Q: The target is UPF0102 protein Ga0061068_101247, from Pseudomonadota.

Target sequence: MTRKPDFAPNPAPATSARAVGTAYEALAAAWIERQGVRLLARNAASRRGEIDLIGLHHGTLVFFEVRHRRRSDYGGAAESVTAAKQRRILAAARYWLNGPAGRHHMDRPCRFDVLAFDGEAQIPEWIQGAFDLGAAW

Starting binder: SDEELVELAREVQYQAFLKLYKDSEYPVPFVVELRRKDGKLEFNLEAVPASDGSKSVERARKIVEEILKEVA

In silico complex, binder last:
Amino acid sequence: MTRKPDFAPNPAPATSARAVGTAYEALAAAWIERQGVRLLARNAASRRGEIDLIGLHHGTLVFFEVRHRRRSDYGGAAESVTAAKQRRILAAARYWLNGPAGRHHMDRPCRFDVLAFDGEAQIPEWIQGAFDLGAAW
Amino acid sequence: SDEELVELAREVQYQAFLKLYKDSEYPVPFVVELRRKDGKLEFNLEAVPASDGSKSVERARKIVEEILKEVA
Repeated sequence: MTRKPDFAPNPAPATSARAVGTAYEALAAAWIERQGVRLLARNAASRRGEIDLIGLHHGTLVFFEVRHRRRSDYGGAAESVTAAKQRRILAAARYWLNGPAGRHHMDRPCRFDVLAFDGEAQIPEWIQGAFDLGAAW
Repeated sequence: SDEELVELAREVQYQAFLKLYKDSEYPVPFVVELRRKDGKLEFNLEAVPASDGSKSVERARKIVEEILKEVA
């Protein structure tokens, strides 16, 4: 029996900022794998914070922050990762490394990258080493 | 549960994007929402932001249907 999920489209749903973010995170995950990154985790959430993507890039353990920027509204508004956000990312990364999935990678060099989608772009800007957490790391 | 449906939707989106890349197309982002109605799994798919993604959106719907057959 051929199954149809619905014969007519549901009314157009109101798309939330969270739903938009989730779509860009999934797109980023697929894109970065095409670039040769081996994904280890997606949406690594804990009470210590969230990491959007974690992967291996040429032997380096990379923690990715996925961002969608509204470029036309602000004309280059400061969308930099704030110091507070960087500290949360660091805490989440340390938590992941001390867990069962991460301990196999503790001796790897680490890097923190940003994947930024401007407007309706389907390909992100990949900013490698977007912030330095060395002193706090 | 609702939490299981959210996680399934995230996985379905990711797998669909991977399959779309096999066609050498850059897919537009889309949202998949899953819910249960009378014991049946339903989905809705919407491009984000809204765009003329008729070809990509049609392929995405077909791929999501195929993925969900494996779950159901």

A: Every structure and binding effect discussed here is computed, not measured.

Q: Binder L18 rests on target A30, while V28, F30 and E46 graze target Q122, A23 and P13, respectively. What is the expected effect of L18T/V28L/F30N/E46N?

A: Much weaker predicted binding, so the starting binder remains the working design. No reliable pose emerges. Replacing a strand phenylalanine with polar asparagine could unsettle the fold, but no mutation can be singled out.

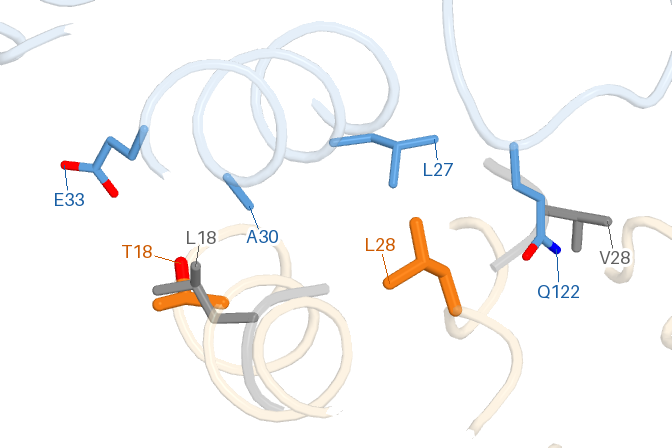
L18T and V28L near target L27, A30, E33 and Q122, with old side chains gray, new ones orange and target residues blue. The close-ups each come from a single predicted structure, whose polar contacts are dashed; the text counts only contacts that most of the models share.

Q: Binder Y26 lies against target Q122 and I123, its backbone hydrogen-bonding to Q122. V28 grazes Q122, P49 meets target E120, and S56 has no steady contact. Does Y26A/V28P/P49F/S56G strengthen binding?

A: No, predicted binding falls sharply, and the placement becomes uncertain. Changing prolines alters loop shape, and glycine can loosen a helix, so the cause may be structural.

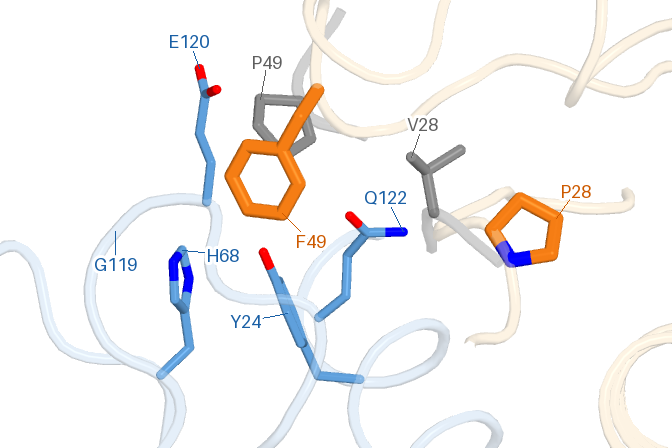
P49F and V28P overlaid on the earlier pose, near target Y24, E120 and Q122.

Q: Binder E11 forms a salt bridge with target R42, and F17 covers target A26 and L27; F43 and E65 lack steady contacts. True or false: E11Q/F17L/F43M/E65D makes a weaker binder.

A: False; predicted binding barely shifts, and the working design stays. Neutral Q11 loses the bridge, while L17 keeps the same hydrophobic partners. Small gains elsewhere, including binder Q13 against target A26, may compensate.

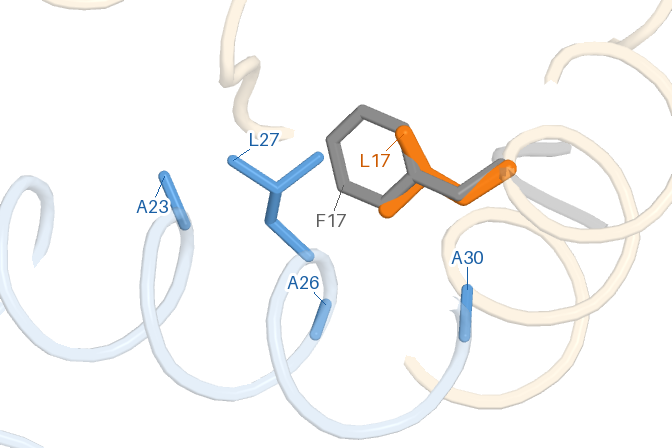
F17L beside target A23, A26, L27 and A30.

Q: What should F17Y/E42L do, given that binder F17 sits on target A26 and L27, and E42 has no steady partner?

A: It is expected to have little effect and is not kept. Y17 covers the same residues, suggesting room for a hydroxyl, and L42 makes no lasting contact.

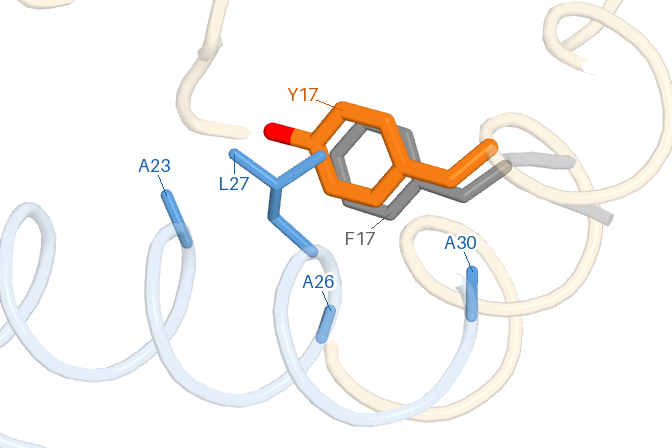
F17Y beside target A23, A26, L27 and A30.

Q: Binder Y14 nestles against target A29, A30, L39 and R42 and hydrogen-bonds to target E33; E65 is off the interface. Does Y14W/E65M strengthen binding?

A: No, predicted binding gets weaker. W14 preserves the packing but loses the hydrogen bond, which probably needs tyrosine's hydroxyl. Nearby, binder P27 loses its bond to target Q122 as Y21 gains one.

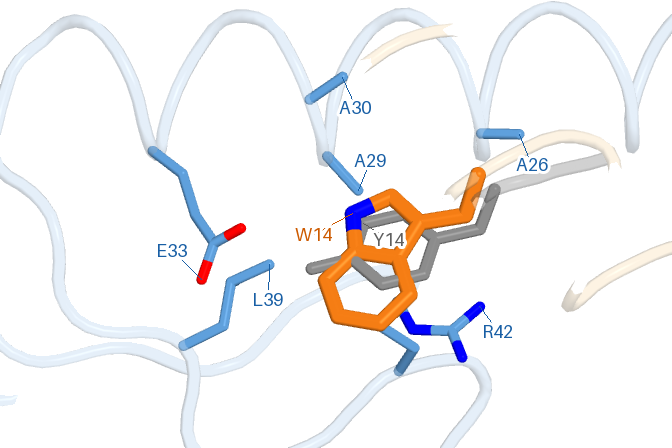
Y14W among target A29, A30, E33, L39 and R42.

Q: Binder R10 touches target T22 and N43, near the like-charged R18. L18 meets target A30, V28 brushes Q122, and E42 has no steady contact. True or false: R10K/L18I/V28I/E42P weakens binding.

A: True, and by a lot in the prediction, which finds no dependable pose. The first three mutations are conservative, but proline removes a backbone hydrogen-bond donor from a strand, making E42P a plausible suspect.

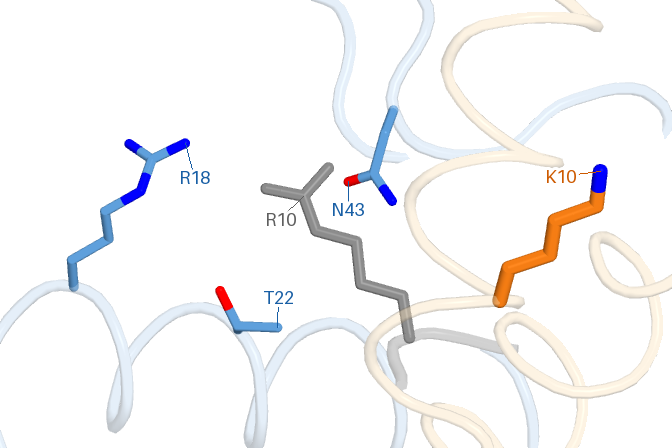
R10K overlaid on the earlier pose, near target R18, T22 and N43.

Q: Binder Y26 contacts target Q122 and I123, while A50 has no steady partner. What is the expected effect of Y26A/A50P?

A: It is expected to enhance binding and becomes the working design. A26 retains the packing and backbone hydrogen bond, so the ring seems dispensable. Binder Y21 gains a bond to target Q122's backbone. P50 may stiffen its loop without holding the target, though the credit cannot be divided.

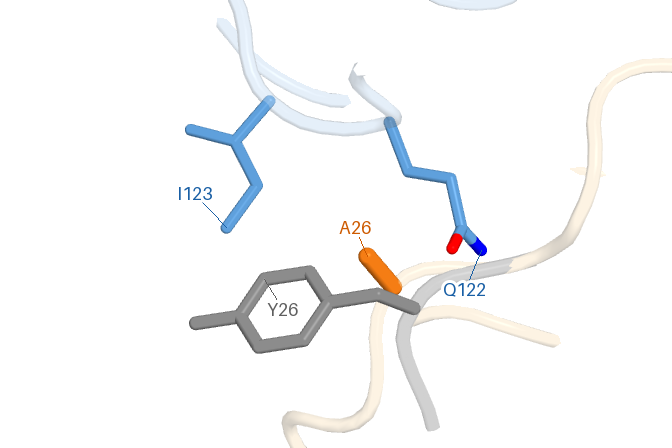
Y26A beside target Q122 and I123.

Q: Binder Y14 still spans target A29, A30, L39 and R42 and bonds to E33. Binder P27 touches target L27 and bonds through its backbone to Q122. Does Y14Q/P27R strengthen binding?

A: No, predicted binding is far weaker, with no trustworthy pose. Glutamine lacks the ring's broad surface and arginine lacks proline's rigidity; either could matter.

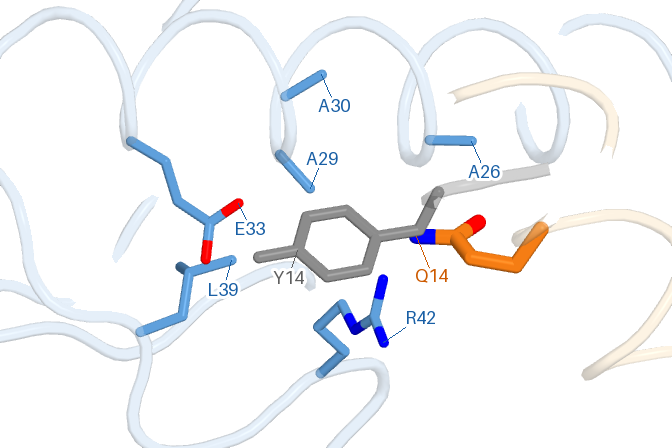
Y14Q among target A29, A30, E33, L39 and R42.

Q: Binder Q13 skims target T22, A23 and A26, and F17 lies on A26 and L27. True or false: Q13L/F17W weakens binding.

A: True, predicted binding drops steeply, and the binder finds no convincing position. Since leucine and tyrosine fit at 17, tryptophan may be too bulky against the target helix, although Q13L could contribute.

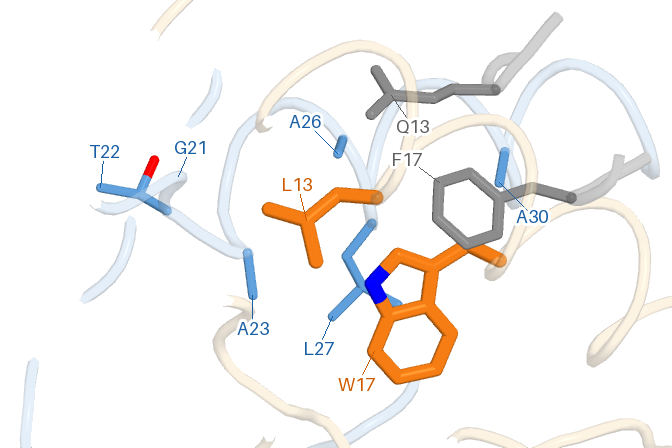
F17W and Q13L near target T22, A23, A26 and L27.

Q: Binder L18 touches target A30, and binder A26 meets target Q122 and I123. What is expected from L18M/A26V?

A: Essentially no change in predicted binding, so it is not adopted. M18 also reaches target E33, and V26 keeps alanine's contacts, while binder Y21 loses its bond to Q122. Both sites appear to accept modest nonpolar substitutions.

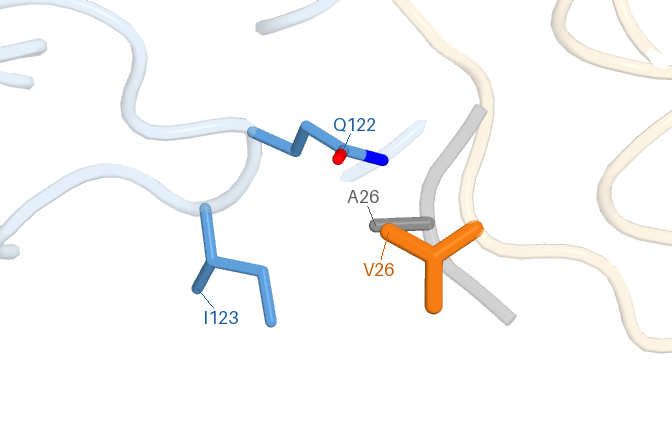
A26V beside target Q122 and I123.

Q: Binder E11 pairs with target R42, A26 meets target Q122 and I123, and E46 now hydrogen-bonds to target T15; S24 has no steady partner. Does E11I/S24D/A26Y/E46Y strengthen binding?

A: No, predicted binding weakens. The pose shifts: I11 only grazes R42, Y26 stops packing against Q122, and Y46 trades the T15 bond for contact with target P13. A new salt bridge from D24 to target R34 apparently cannot offset these changes.

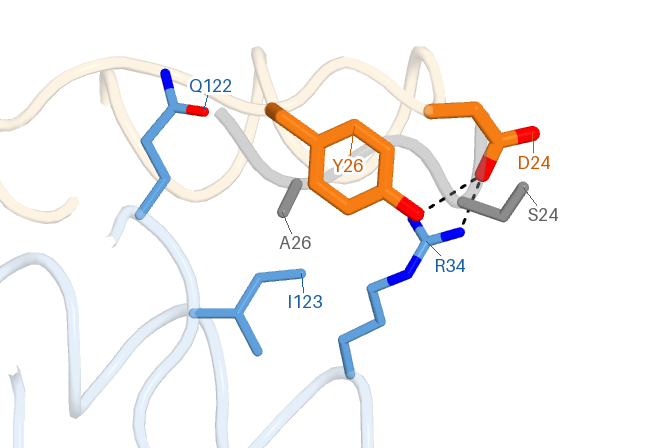
A26Y and S24D near target R34, Q122 and I123.

Q: Binder Y14 bonds to target E33 while covering the patch around L39, and E46 bonds to target T15. True or false: Y14I/E46P weakens binding.

A: True, it is predicted to be far weaker, without a credible pose. Neither new side chain can make those hydrogen bonds, and proline may also distort the strand.

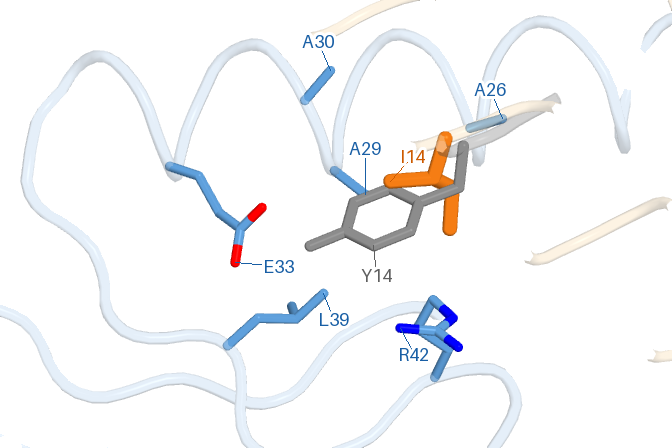
Y14I among target A29, A30, E33, L39 and R42.

Q: With binder V28 brushing target Q122 and E46 bonded to target T15, what is the expected effect of V28G/E46S?

A: It is expected to diminish binding. G28 still brushes Q122, but the shorter S46 scarcely reaches T15. The lost bond, a floppier loop, or both could be responsible.

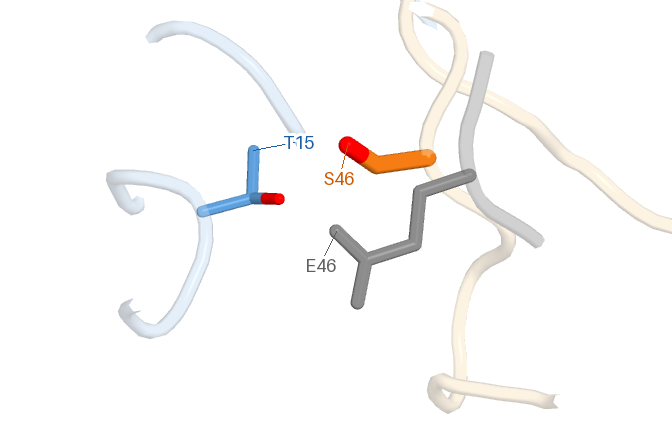
E46S beside target T15.

Q: Binder Y21 lies against target L27, A30, W31 and R34, with hydrogen bonds to R34 and Q122. Binder P49 touches target E120. Does Y21L/P49H strengthen binding?

A: Yes, predicted binding improves, making this the working design. L21 keeps A30, W31 and R34 but gives up L27 and the hydrogen bonds, and binder A26 loses its bond to Q122. H49 still touches E120 and bonds to target Y24, while binder S51 bonds to E120. These new polar links may outweigh the losses, though neither mutation is tested alone.

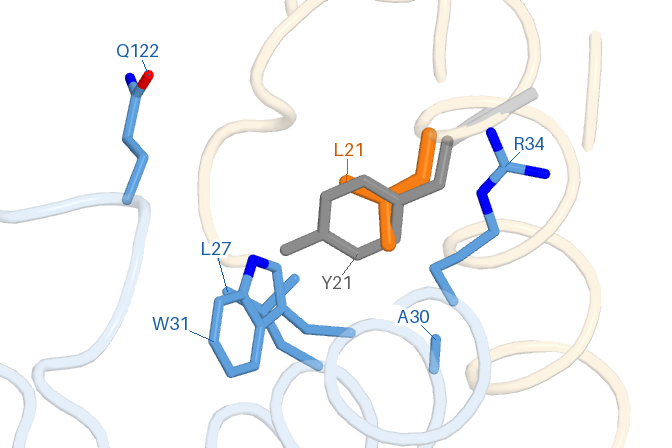
Y21L near target L27, A30, W31, R34 and Q122.

Q: Binder L18 sits on target A30, and V28 just reaches target Q122. True or false: L18K/V28P weakens binding.

A: False; predicted binding hardly moves, and the working design stands. Both contacts persist, and binder Y14 adds packing against target E33. Lysine's hydrocarbon stem seems to stand in for leucine, without forming a salt bridge.

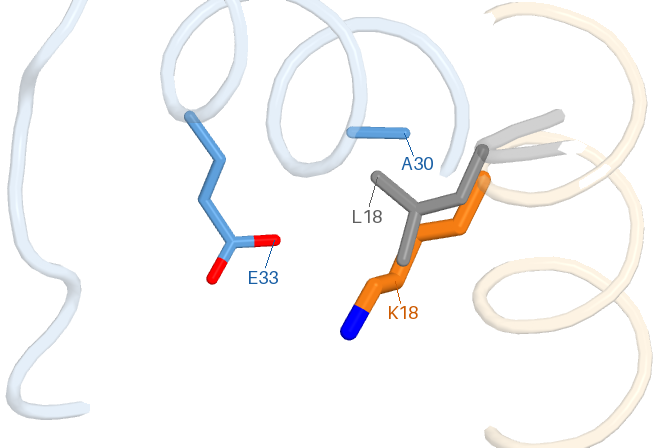
L18K beside target A30 and E33.

Q: Binder L18 contacts target A30 and V48 contacts target V20; N44 and L45 have no steady partners. What should L18R/N44A/L45F/V48I do?

A: It is expected to enhance binding and takes over as the working design. R18 keeps A30 and forms a salt bridge with target E33, while the larger I48 spans target V20 and Y24. A44 packs against target P13, F45 grazes it, and binder F43 meets target F7. Charge pairing and broader nonpolar contact plausibly share the gain.

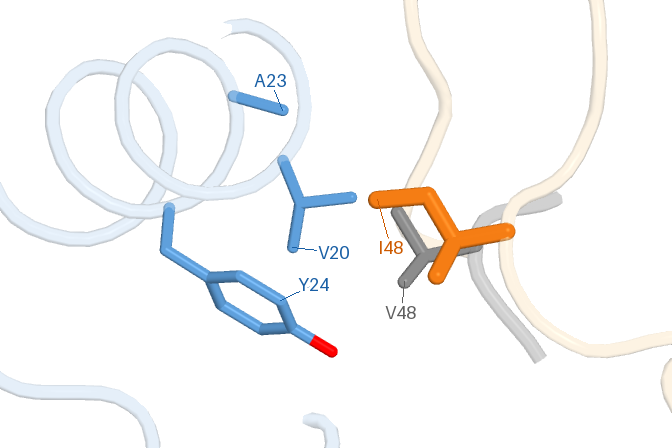
V48I beside target V20, A23 and Y24.

Q: Binder Q13 touches target A23, and E46 rests on target P13 while bonding to T15. Does Q13E/E46A strengthen binding?

A: No, predicted binding stays about the same, so nothing is carried forward. E13 keeps A23, and A46 keeps P13 without the T15 bond. That bond looks dispensable here, which cautions against blaming earlier declines on its loss alone.

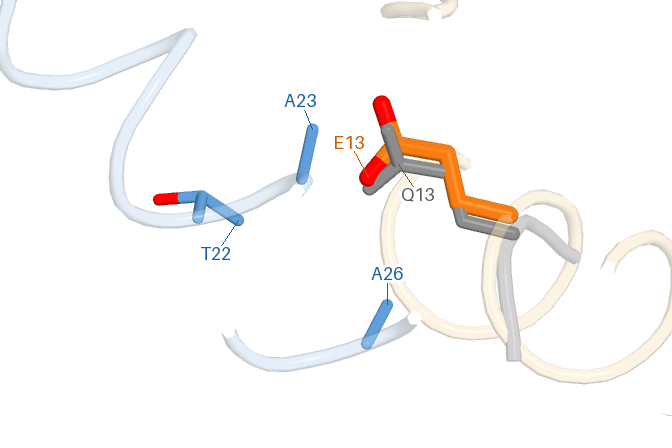
Q13E near target T22, A23 and A26.

Q: Binder L21 contacts target A30, W31 and R34, and V28 skims target Q122; E7 and L41 lack steady contacts. True or false: E7D/L21V/V28A/L41F weakens binding.

A: False; predicted binding is little changed, and the variant is set aside. V21 keeps leucine's partners, A28 still skims Q122, and F41 grazes target K4. Binder D23 gains a salt bridge with target R34, perhaps balancing lost contacts with target Q122 and P13.

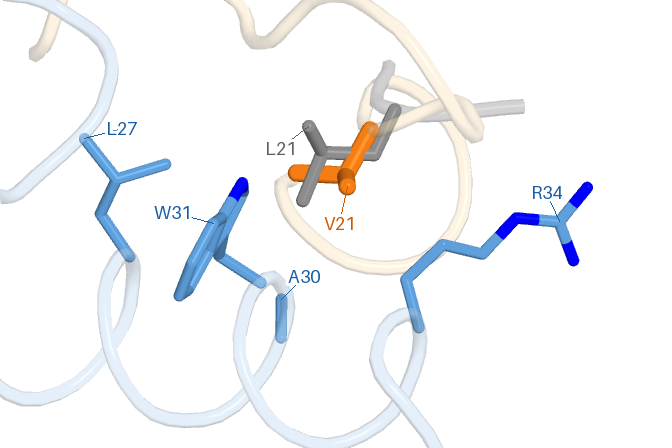
L21V near target L27, A30, W31 and R34.

Q: Which design is best overall?

A: The one carrying L18R/Y21L/Y26A/N44A/L45F/V48I/P49H/A50P. Its predicted binding is far better than the starting binder's, and its interface is modelled with confidence.

Final sequence: SDEELVELAREVQYQAFRKLLKDSEAPVPFVVELRRKDGKLEFAFEAIHPSDGSKSVERARKIVEEILKEVA

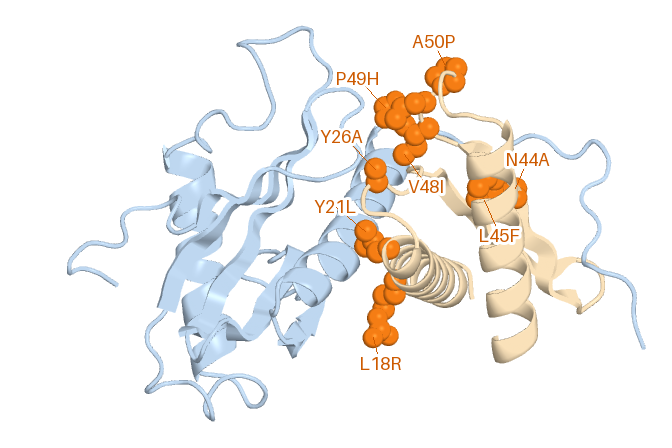
The final complex, with the target pale blue, the binder pale orange and side chains that differ from the start as orange spheres.

Q: What does this target want from a binder?

A: The predictions favor a helix laid along the target's alanine-rich helix. Tyrosine at binder position 14 covers target A29, A30, L39 and R42 and bonds to E33; every variant replacing it fares worse, though each carries another mutation. Position 17 suits phenylalanine, leucine or tyrosine against target A26 and L27. Arginine at 18 combines packing on A30 with a salt bridge to E33, and an aliphatic residue at 21 suffices beside W31.

Beyond that helix, they favor a small residue at binder 26 near target Q122, alanine at 44 against target P13, isoleucine at 48 over target V20 and Y24, and histidine at 49 bonding to Y24. The polar links from binder E11 and E46 appear negotiable.

The predictions argue against tryptophan at binder 14 or 17, prolines within the strands, and exchanging binder F30 for a polar residue, although each warning rests on combined mutations.